A phenylalanine on a helix near the end of the chain stands out on our target, an autophagy-related protein from spider mites (Tetranychidae). Our binder is a nanobody, and we number both chains sequentially. Every structure and binding outcome here comes from computation, not from measurement.

The target: MRNSSTGSYYKERKDFAARKTECETLKAKYENKIPVIIERYNKERHLNLMEKTKFLVPGDLYVSKLLMIIRDKVRVNENQAIYLVADNKTILTMTKTMAEVYQEHKDEDGFVYITYASQSVFGANSA

The starting nanobody: QVQLQESGGGLVQPGGSLRLSCAASGDIRNFMFLGWYRQSPGKQRELVATIIGGGYINHVYSVKGRFTISRENAKNAWYLQMNSLKPEDTGVYYCHAKISLETNSWGQGTQVTVSS

Here is the predicted structure of the unmutated complex.
Amino acid sequence: MRNSSTGSYYKERKDFAARKTECETLKAKYENKIPVIIERYNKERHLNLMEKTKFLVPGDLYVSKLLMIIRDKVRVNENQAIYLVADNKTILTMTKTMAEVYQEHKDEDGFVYITYASQSVFGANSA
Amino acid sequence: QVQLQESGGGLVQPGGSLRLSCAASGDIRNFMFLGWYRQSPGKQRELVATIIGGGYINHVYSVKGRFTISRENAKNAWYLQMNSLKPEDTGVYYCHAKISLETNSWGQGTQVTVSS
């Protein structure tokens, strides 16, 4: 059977209508929460995969706190820097709140998409 | 894909200074990382300094206080000012740009030699 861990991004598994409906359903139940998709970068080789990808977070949660929670779930080595990336290209700054992240990075389907990756992904040692 | 070209390397005496420049062929304003790496003889390539998107700067401990990374928005370039150079700083210096998770570019390298 095929290993699906590397090709299973939420946007690859669900079409837009399904994602938008899921987001609207979550928002209807939990009015003051930010709906977030958190996934491992598919070329990441050193961090654990989280079982859960859909999250609701308080708007006043700082990115620094979110990072601490994710680090506890995915870290293999104590010294490995972990980055949270919105929209596949913007490293989230530690002092922003999730409300600010939502305003800046909300997808058309209503979710914020965050990818986690280690520094090893960014410092390729080819030469 | 962005193409990168280093300049400013050369031979310098211990205690001297050099300024490395990296010119990019595309817009780098919305970068994830801009950086400088080096490869010393007999060693693996290592991070020297990086500018992280949002303005945070990180230097490896061994160069902290001696090297400064900076960028110039108008010229699509970033720099490594190297002061108080030591023989152990000798190596090939590469500039690096990561514009997104999928876009990763390296220069060809410029030699820095600190003679002792």

That phenylalanine is the target's Phe122. The binder's Met32 and Phe33 in CDR1, and Lys98 and Leu101 in CDR3, all lean on it. Each step mutates the baseline, the best design so far.

## Step 1: Position 101

True or false: Leu101Ser would outperform the baseline. False, it is predicted to underperform. Leu101 nestles among the target's Tyr41, Val85, Asn88, Thr115 and Phe122, with backbone hydrogen bonds to Tyr41 and Asn88. The serine variant has no reliable placement, probably because a small polar side chain cannot fill this largely greasy pocket.

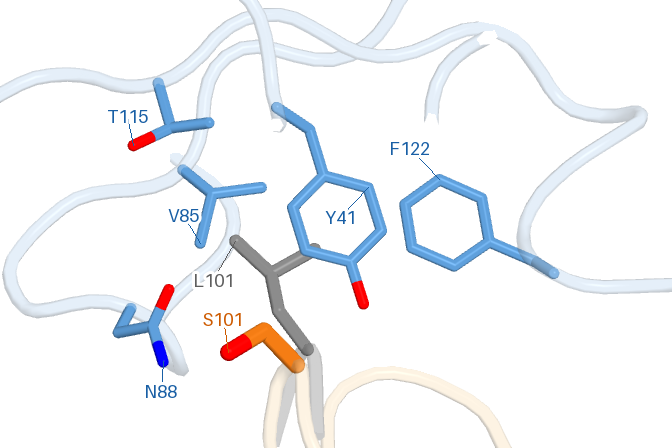
Leu101Ser overlaid on the baseline pose near Tyr41, Val85 and Phe122, with the old side chain gray, the new orange and target residues blue. Each close-up shows one of several predicted models, with close polar atoms joined by dashes; the discussion ignores those that don't recur across predictions.

## Step 2: Positions 33, 101 and 104

Consider Phe33Tyr, Leu101Lys and Asn104Glu together: does binding drop? Yes, predicted binding drops, and the pose becomes uncertain. In the baseline, Phe33 meets the target's Tyr83, Ile91 and Phe122, while Asn104 only grazes Phe122. Burying lysine's charge in the leucine pocket is a plausible cost, though we cannot separate the mutations.

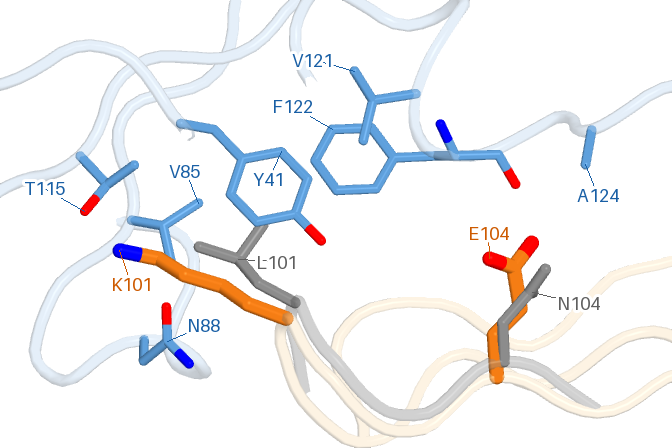
Leu101Lys and Asn104Glu overlaid on the baseline pose near Tyr41, Val85 and Phe122.

## Step 3: Positions 33, 52 and 53

Would you expect Phe33Met, Ile52Asp and Gly53Asn to destabilise the complex? No, predicted stability stays about the same. Methionine keeps phenylalanine's partners. In CDR2, Asp52 keeps the target's Ile91 but loses Tyr83, and Asn53 reaches Thr90. Lys98 gains a hydrogen bond to the target's Val121 backbone, while Leu101 loses its bond to Asn88. Gains and losses may cancel, and the baseline stands.

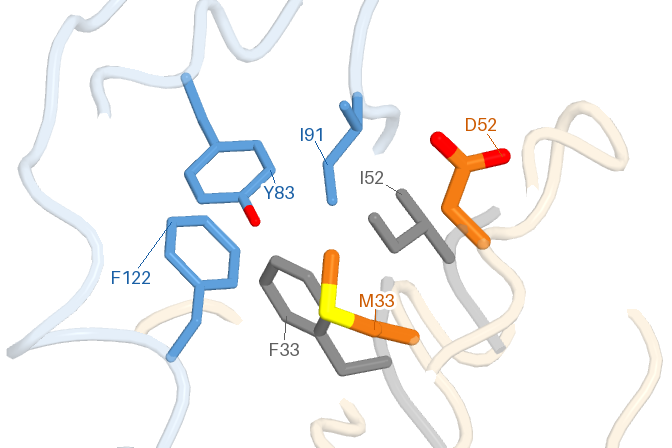
Phe33Met and Ile52Asp beside Tyr83, Ile91 and Phe122.

## Step 4: Position 52

Is the Ile52Leu variant a stronger binder or a weaker one? A weaker one, by prediction. Isoleucine rests against the target's Tyr83 and Ile91, whereas leucine leaves the pose unresolved. The two are isomers, so shape seems to matter more here than greasiness.

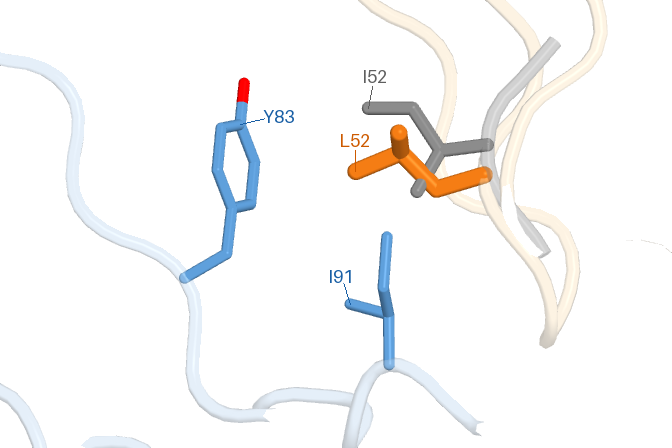
Ile52Leu beside Tyr83 and Ile91.

## Step 5: Positions 33 and 99

True or false: Phe33Met with Ile99Ser would beat the baseline. True, the pair is predicted to bind better, and we keep both. Met33 holds on to the target's Phe122 but lets go of Tyr83 and Ile91. Ser99 merely brushes Lys89, as isoleucine did. These contacts do not explain the gain, and neither mutation can claim it alone.

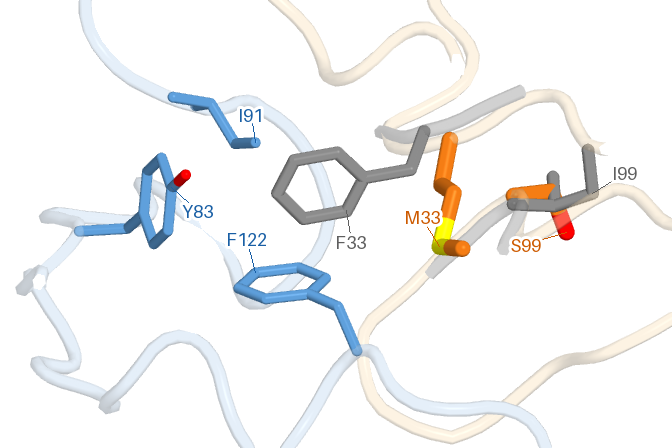
Phe33Met and Ile99Ser, shown with Tyr83, Ile91 and Phe122.

## Step 6: Position 52

Judge Ile52Thr: does binding fall? No, predicted binding holds roughly steady, so isoleucine stays. Ile52 now touches the target's Tyr83; threonine touches Ile91 instead, and Met33 takes up Tyr83. Threonine branches close to the backbone, like isoleucine, which may make it an acceptable substitute.

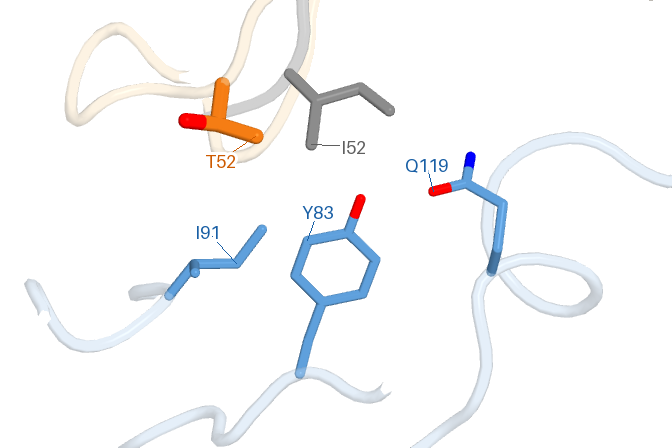
Ile52Thr near Tyr83, Ile91 and Gln119.

## Step 7: Position 98

Would you expect Lys98Asn to destabilise the complex? No, it is predicted to stabilise it, and joins the baseline. Both side chains lie against the target's Phe122. Elsewhere, Met33 gains Tyr83, Ile52 gains Ile91, and framework Leu47 reaches Gln119. A shorter, uncharged neighbour for the aromatic ring may let the surfaces settle closer.

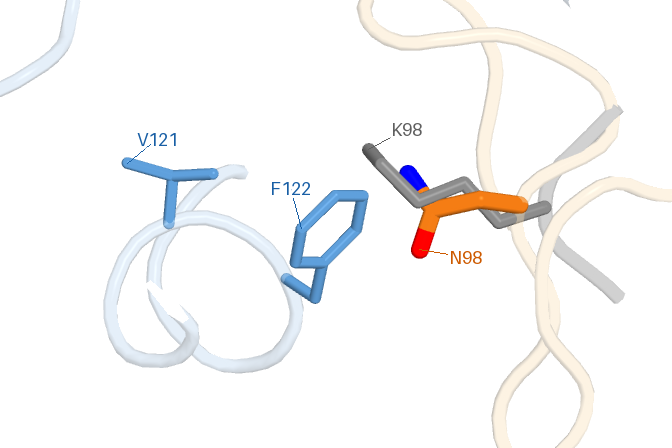
Lys98Asn beside Val121 and Phe122.

## Step 8: Positions 32, 33 and 100

Do Met32Phe, Met33Gln and Ser100Asn make a stronger binder or a weaker one? A far weaker one in the model, with no dependable pose. In the baseline, Met32 spans the target's Val85, Lys89, Ile91 and Phe122, Met33 covers Tyr83 and Phe122, and Ser100 touches Lys89. A rigid ring and a polar amide may suit this hydrophobic patch poorly, but no single culprit is established.

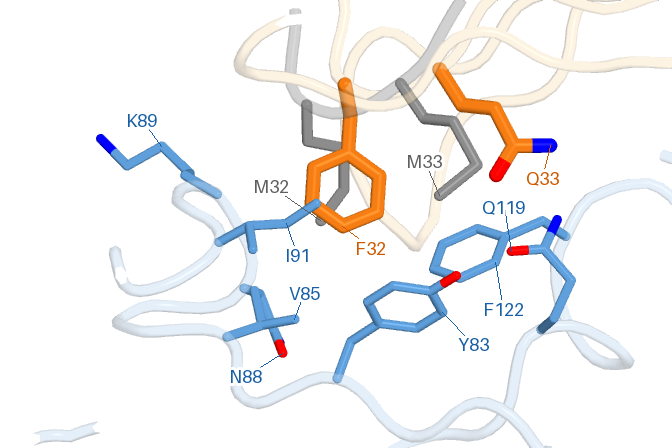
Met32Phe and Met33Gln near Tyr83, Val85, Ile91 and Phe122.

## Step 9: Positions 52, 100 and 104

True or false: Ile52Phe, Ser100Asn and Asn104Glu together would improve binding. False, they are predicted to weaken it. Phe52 still meets the target's Tyr83 and Ile91, and Asn100 still meets Lys89, but Glu104 loses asparagine's hydrogen bond to Ser126. Met33 leaves Tyr83, His96 loses its bond to Phe122's backbone, and the binder's Tyr37 switches its backbone bond from Gly123 to Phe122. Added bulk may be shifting the fit.

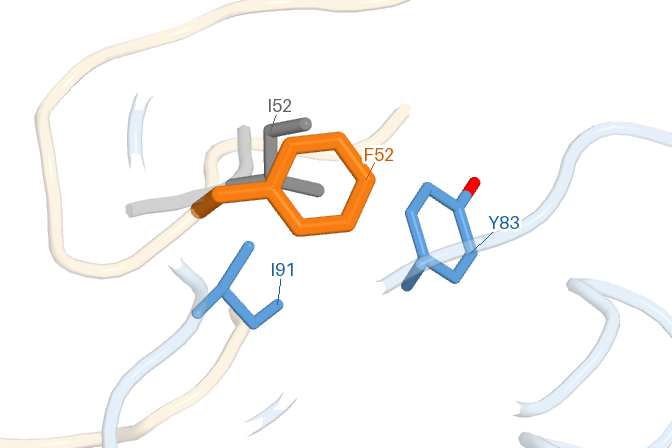
Ile52Phe beside Tyr83 and Ile91.

## Step 10: Position 52

What about Ile52Val: does binding drop? No, predicted binding climbs, and valine is carried forward. It retains the target's Tyr83 and Ile91, although Tyr37 loses its hydrogen bond to Gly123's backbone. The contacts offer no clear reason; perhaps the smaller branched side chain fits with less strain.

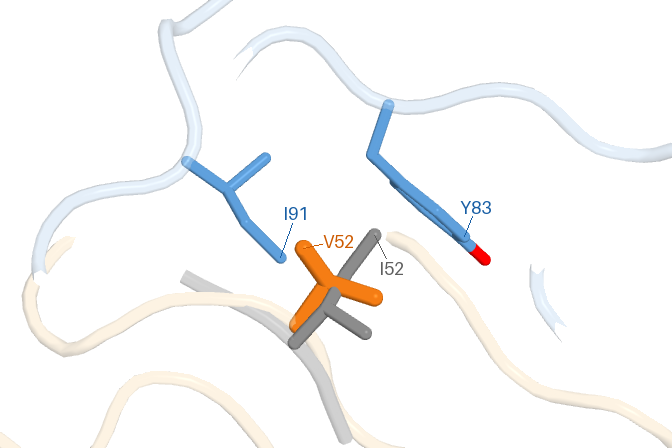
Ile52Val beside Tyr83 and Ile91.

## Step 11: Positions 52, 53 and 102

Should Val52Asp, Gly53Asn and Glu102Asp destabilise the complex? No, the model has them stabilising it, and we adopt all three. Asp52 keeps the target's Ile91 but releases Tyr83, while Asn53 hydrogen-bonds to Ile91's backbone, where glycine made no lasting contact. In CDR3, Asp102 gives up glutamate's salt bridge with Lys43, keeps the hydrogen bond to Tyr41 and adds one to Asn88.

The binder's Thr50 also bonds to Gln119, and its Tyr56 covers Tyr83. This polar network plausibly explains the gain. Asp52 and Asn53 featured in an earlier tie, but on a different background, so we cannot single out Asp102.

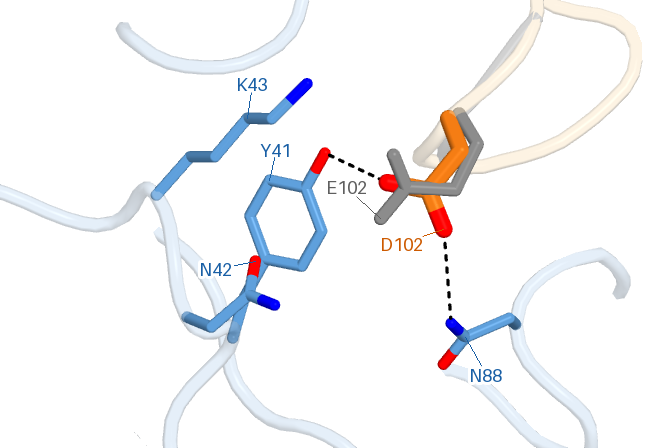
Glu102Asp among Tyr41, Lys43 and Asn88.

## Step 12: Positions 100 and 102

Which describes Ser100Asn with Asp102Asn, stronger or weaker? Far weaker, the prediction says, and the pose is no longer trustworthy. Ser100 had rested on the target's Lys89, and Asp102 had bonded to Tyr41 and Asn88. Added bulk or lost charge could be responsible.

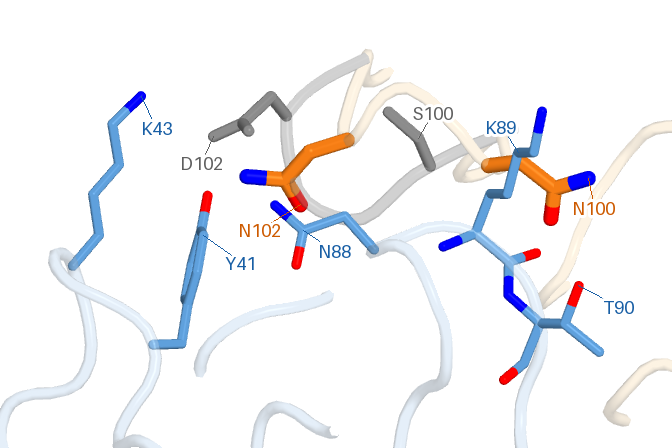
Ser100Asn and Asp102Asn overlaid on the baseline pose near Tyr41, Asn88 and Lys89.

## Step 13: Positions 53 and 100

True or false: Asn53Val with Ser100Asp would outdo the baseline. False, the pair is predicted to fall short. Valine's side chain cannot make asparagine's hydrogen bond to the target's Ile91 backbone, and Asp52 loses Ile91 too. Asp100 touches Lys89, as serine did, without forming a salt bridge. Loosening of CDR2 is a likely contributor.

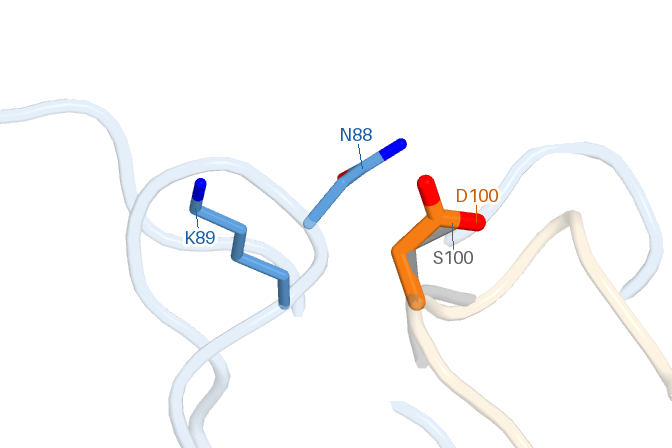
Ser100Asp beside Asn88 and Lys89.

## Step 14: Position 102

Judge Asp102Asn alone: does binding drop? Yes, predicted binding drops sharply, with no convincing pose. Asparagine is nearly aspartate's size but neutral, and a poorer hydrogen-bond acceptor. We can infer that the carboxylate matters beside the target's Tyr41 and Asn88, perhaps helped by nearby Lys43. This mutation could by itself account for step 12.

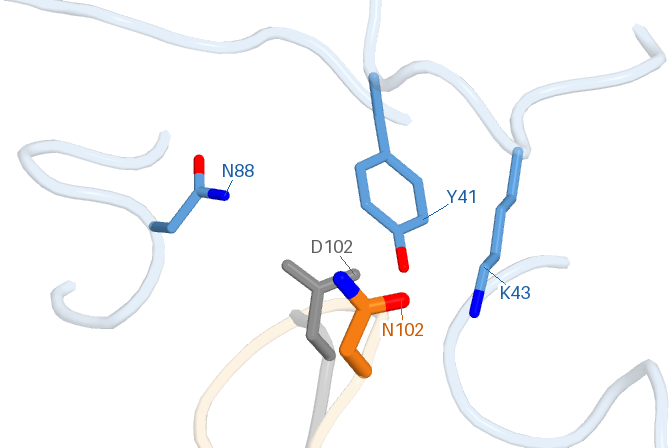
Asp102Asn overlaid on the baseline pose near Tyr41, Lys43 and Asn88.

## Step 15: Positions 32, 102 and 104

Would Met32Leu, Asp102Asn and Asn104Ser destabilise the complex? Yes, severely, according to the prediction. Leu32 trades the target's Val85 for Thr90, Asn102 bonds to Tyr41 but not Asn88, and position 104 makes no stable contact either way. Thr50 loses Gln119, and Ser100 loses Lys89. Since Asp102Asn is so costly alone, we learn little about its companions.

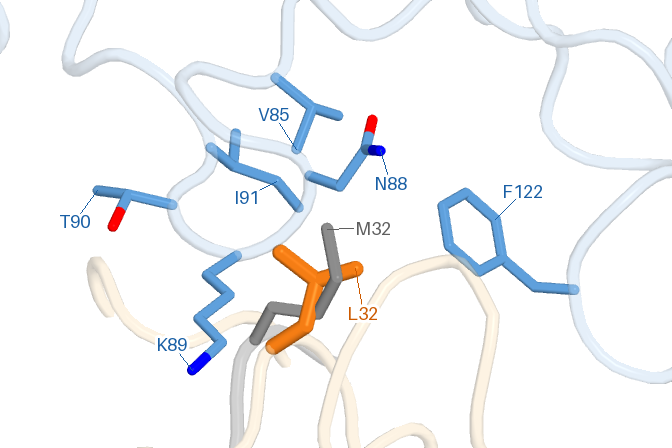
Met32Leu near Val85, Thr90, Ile91 and Phe122.

## What this target wants

The best design comes from step 11 and carries Phe33Met, Ile52Asp, Gly53Asn, Lys98Asn, Ile99Ser and Glu102Asp. It is predicted to bind far better than the starting nanobody, with a confidently modelled interface.

Its sequence: QVQLQESGGGLVQPGGSLRLSCAASGDIRNFMMLGWYRQSPGKQRELVATIDNGGYINHVYSVKGRFTISRENAKNAWYLQMNSLKPEDTGVYYCHANSSLDTNSWGQGTQVTVSS

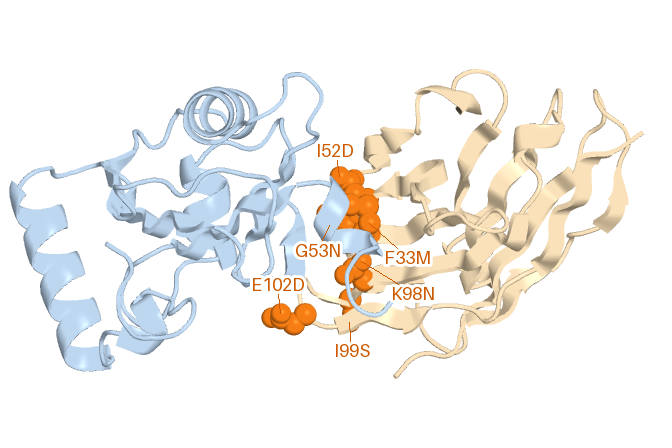
The final complex, with the target pale blue, the binder pale orange and the side chains that differ from the start as orange spheres.

The predictions favor a hydrophobic core around the target's Phe122, with leucine at binder position 101 and neutral asparagine rather than lysine at 98. Flexible methionines at 32 and 33 complete that core, though neither position is tested alone.

At the rim, they favor an acid at 102 facing the target's Tyr41 and Asn88, and a compact residue at 52: valine, or aspartate alongside an Asn53 that bonds to Ile91's backbone. Small serine remains the choice at 100, although its replacements always come with other mutations.

The clearest things to avoid, by these predictions, are serine at 101, leucine at 52 and, above all, exchanging the acid at 102 for its neutral amide.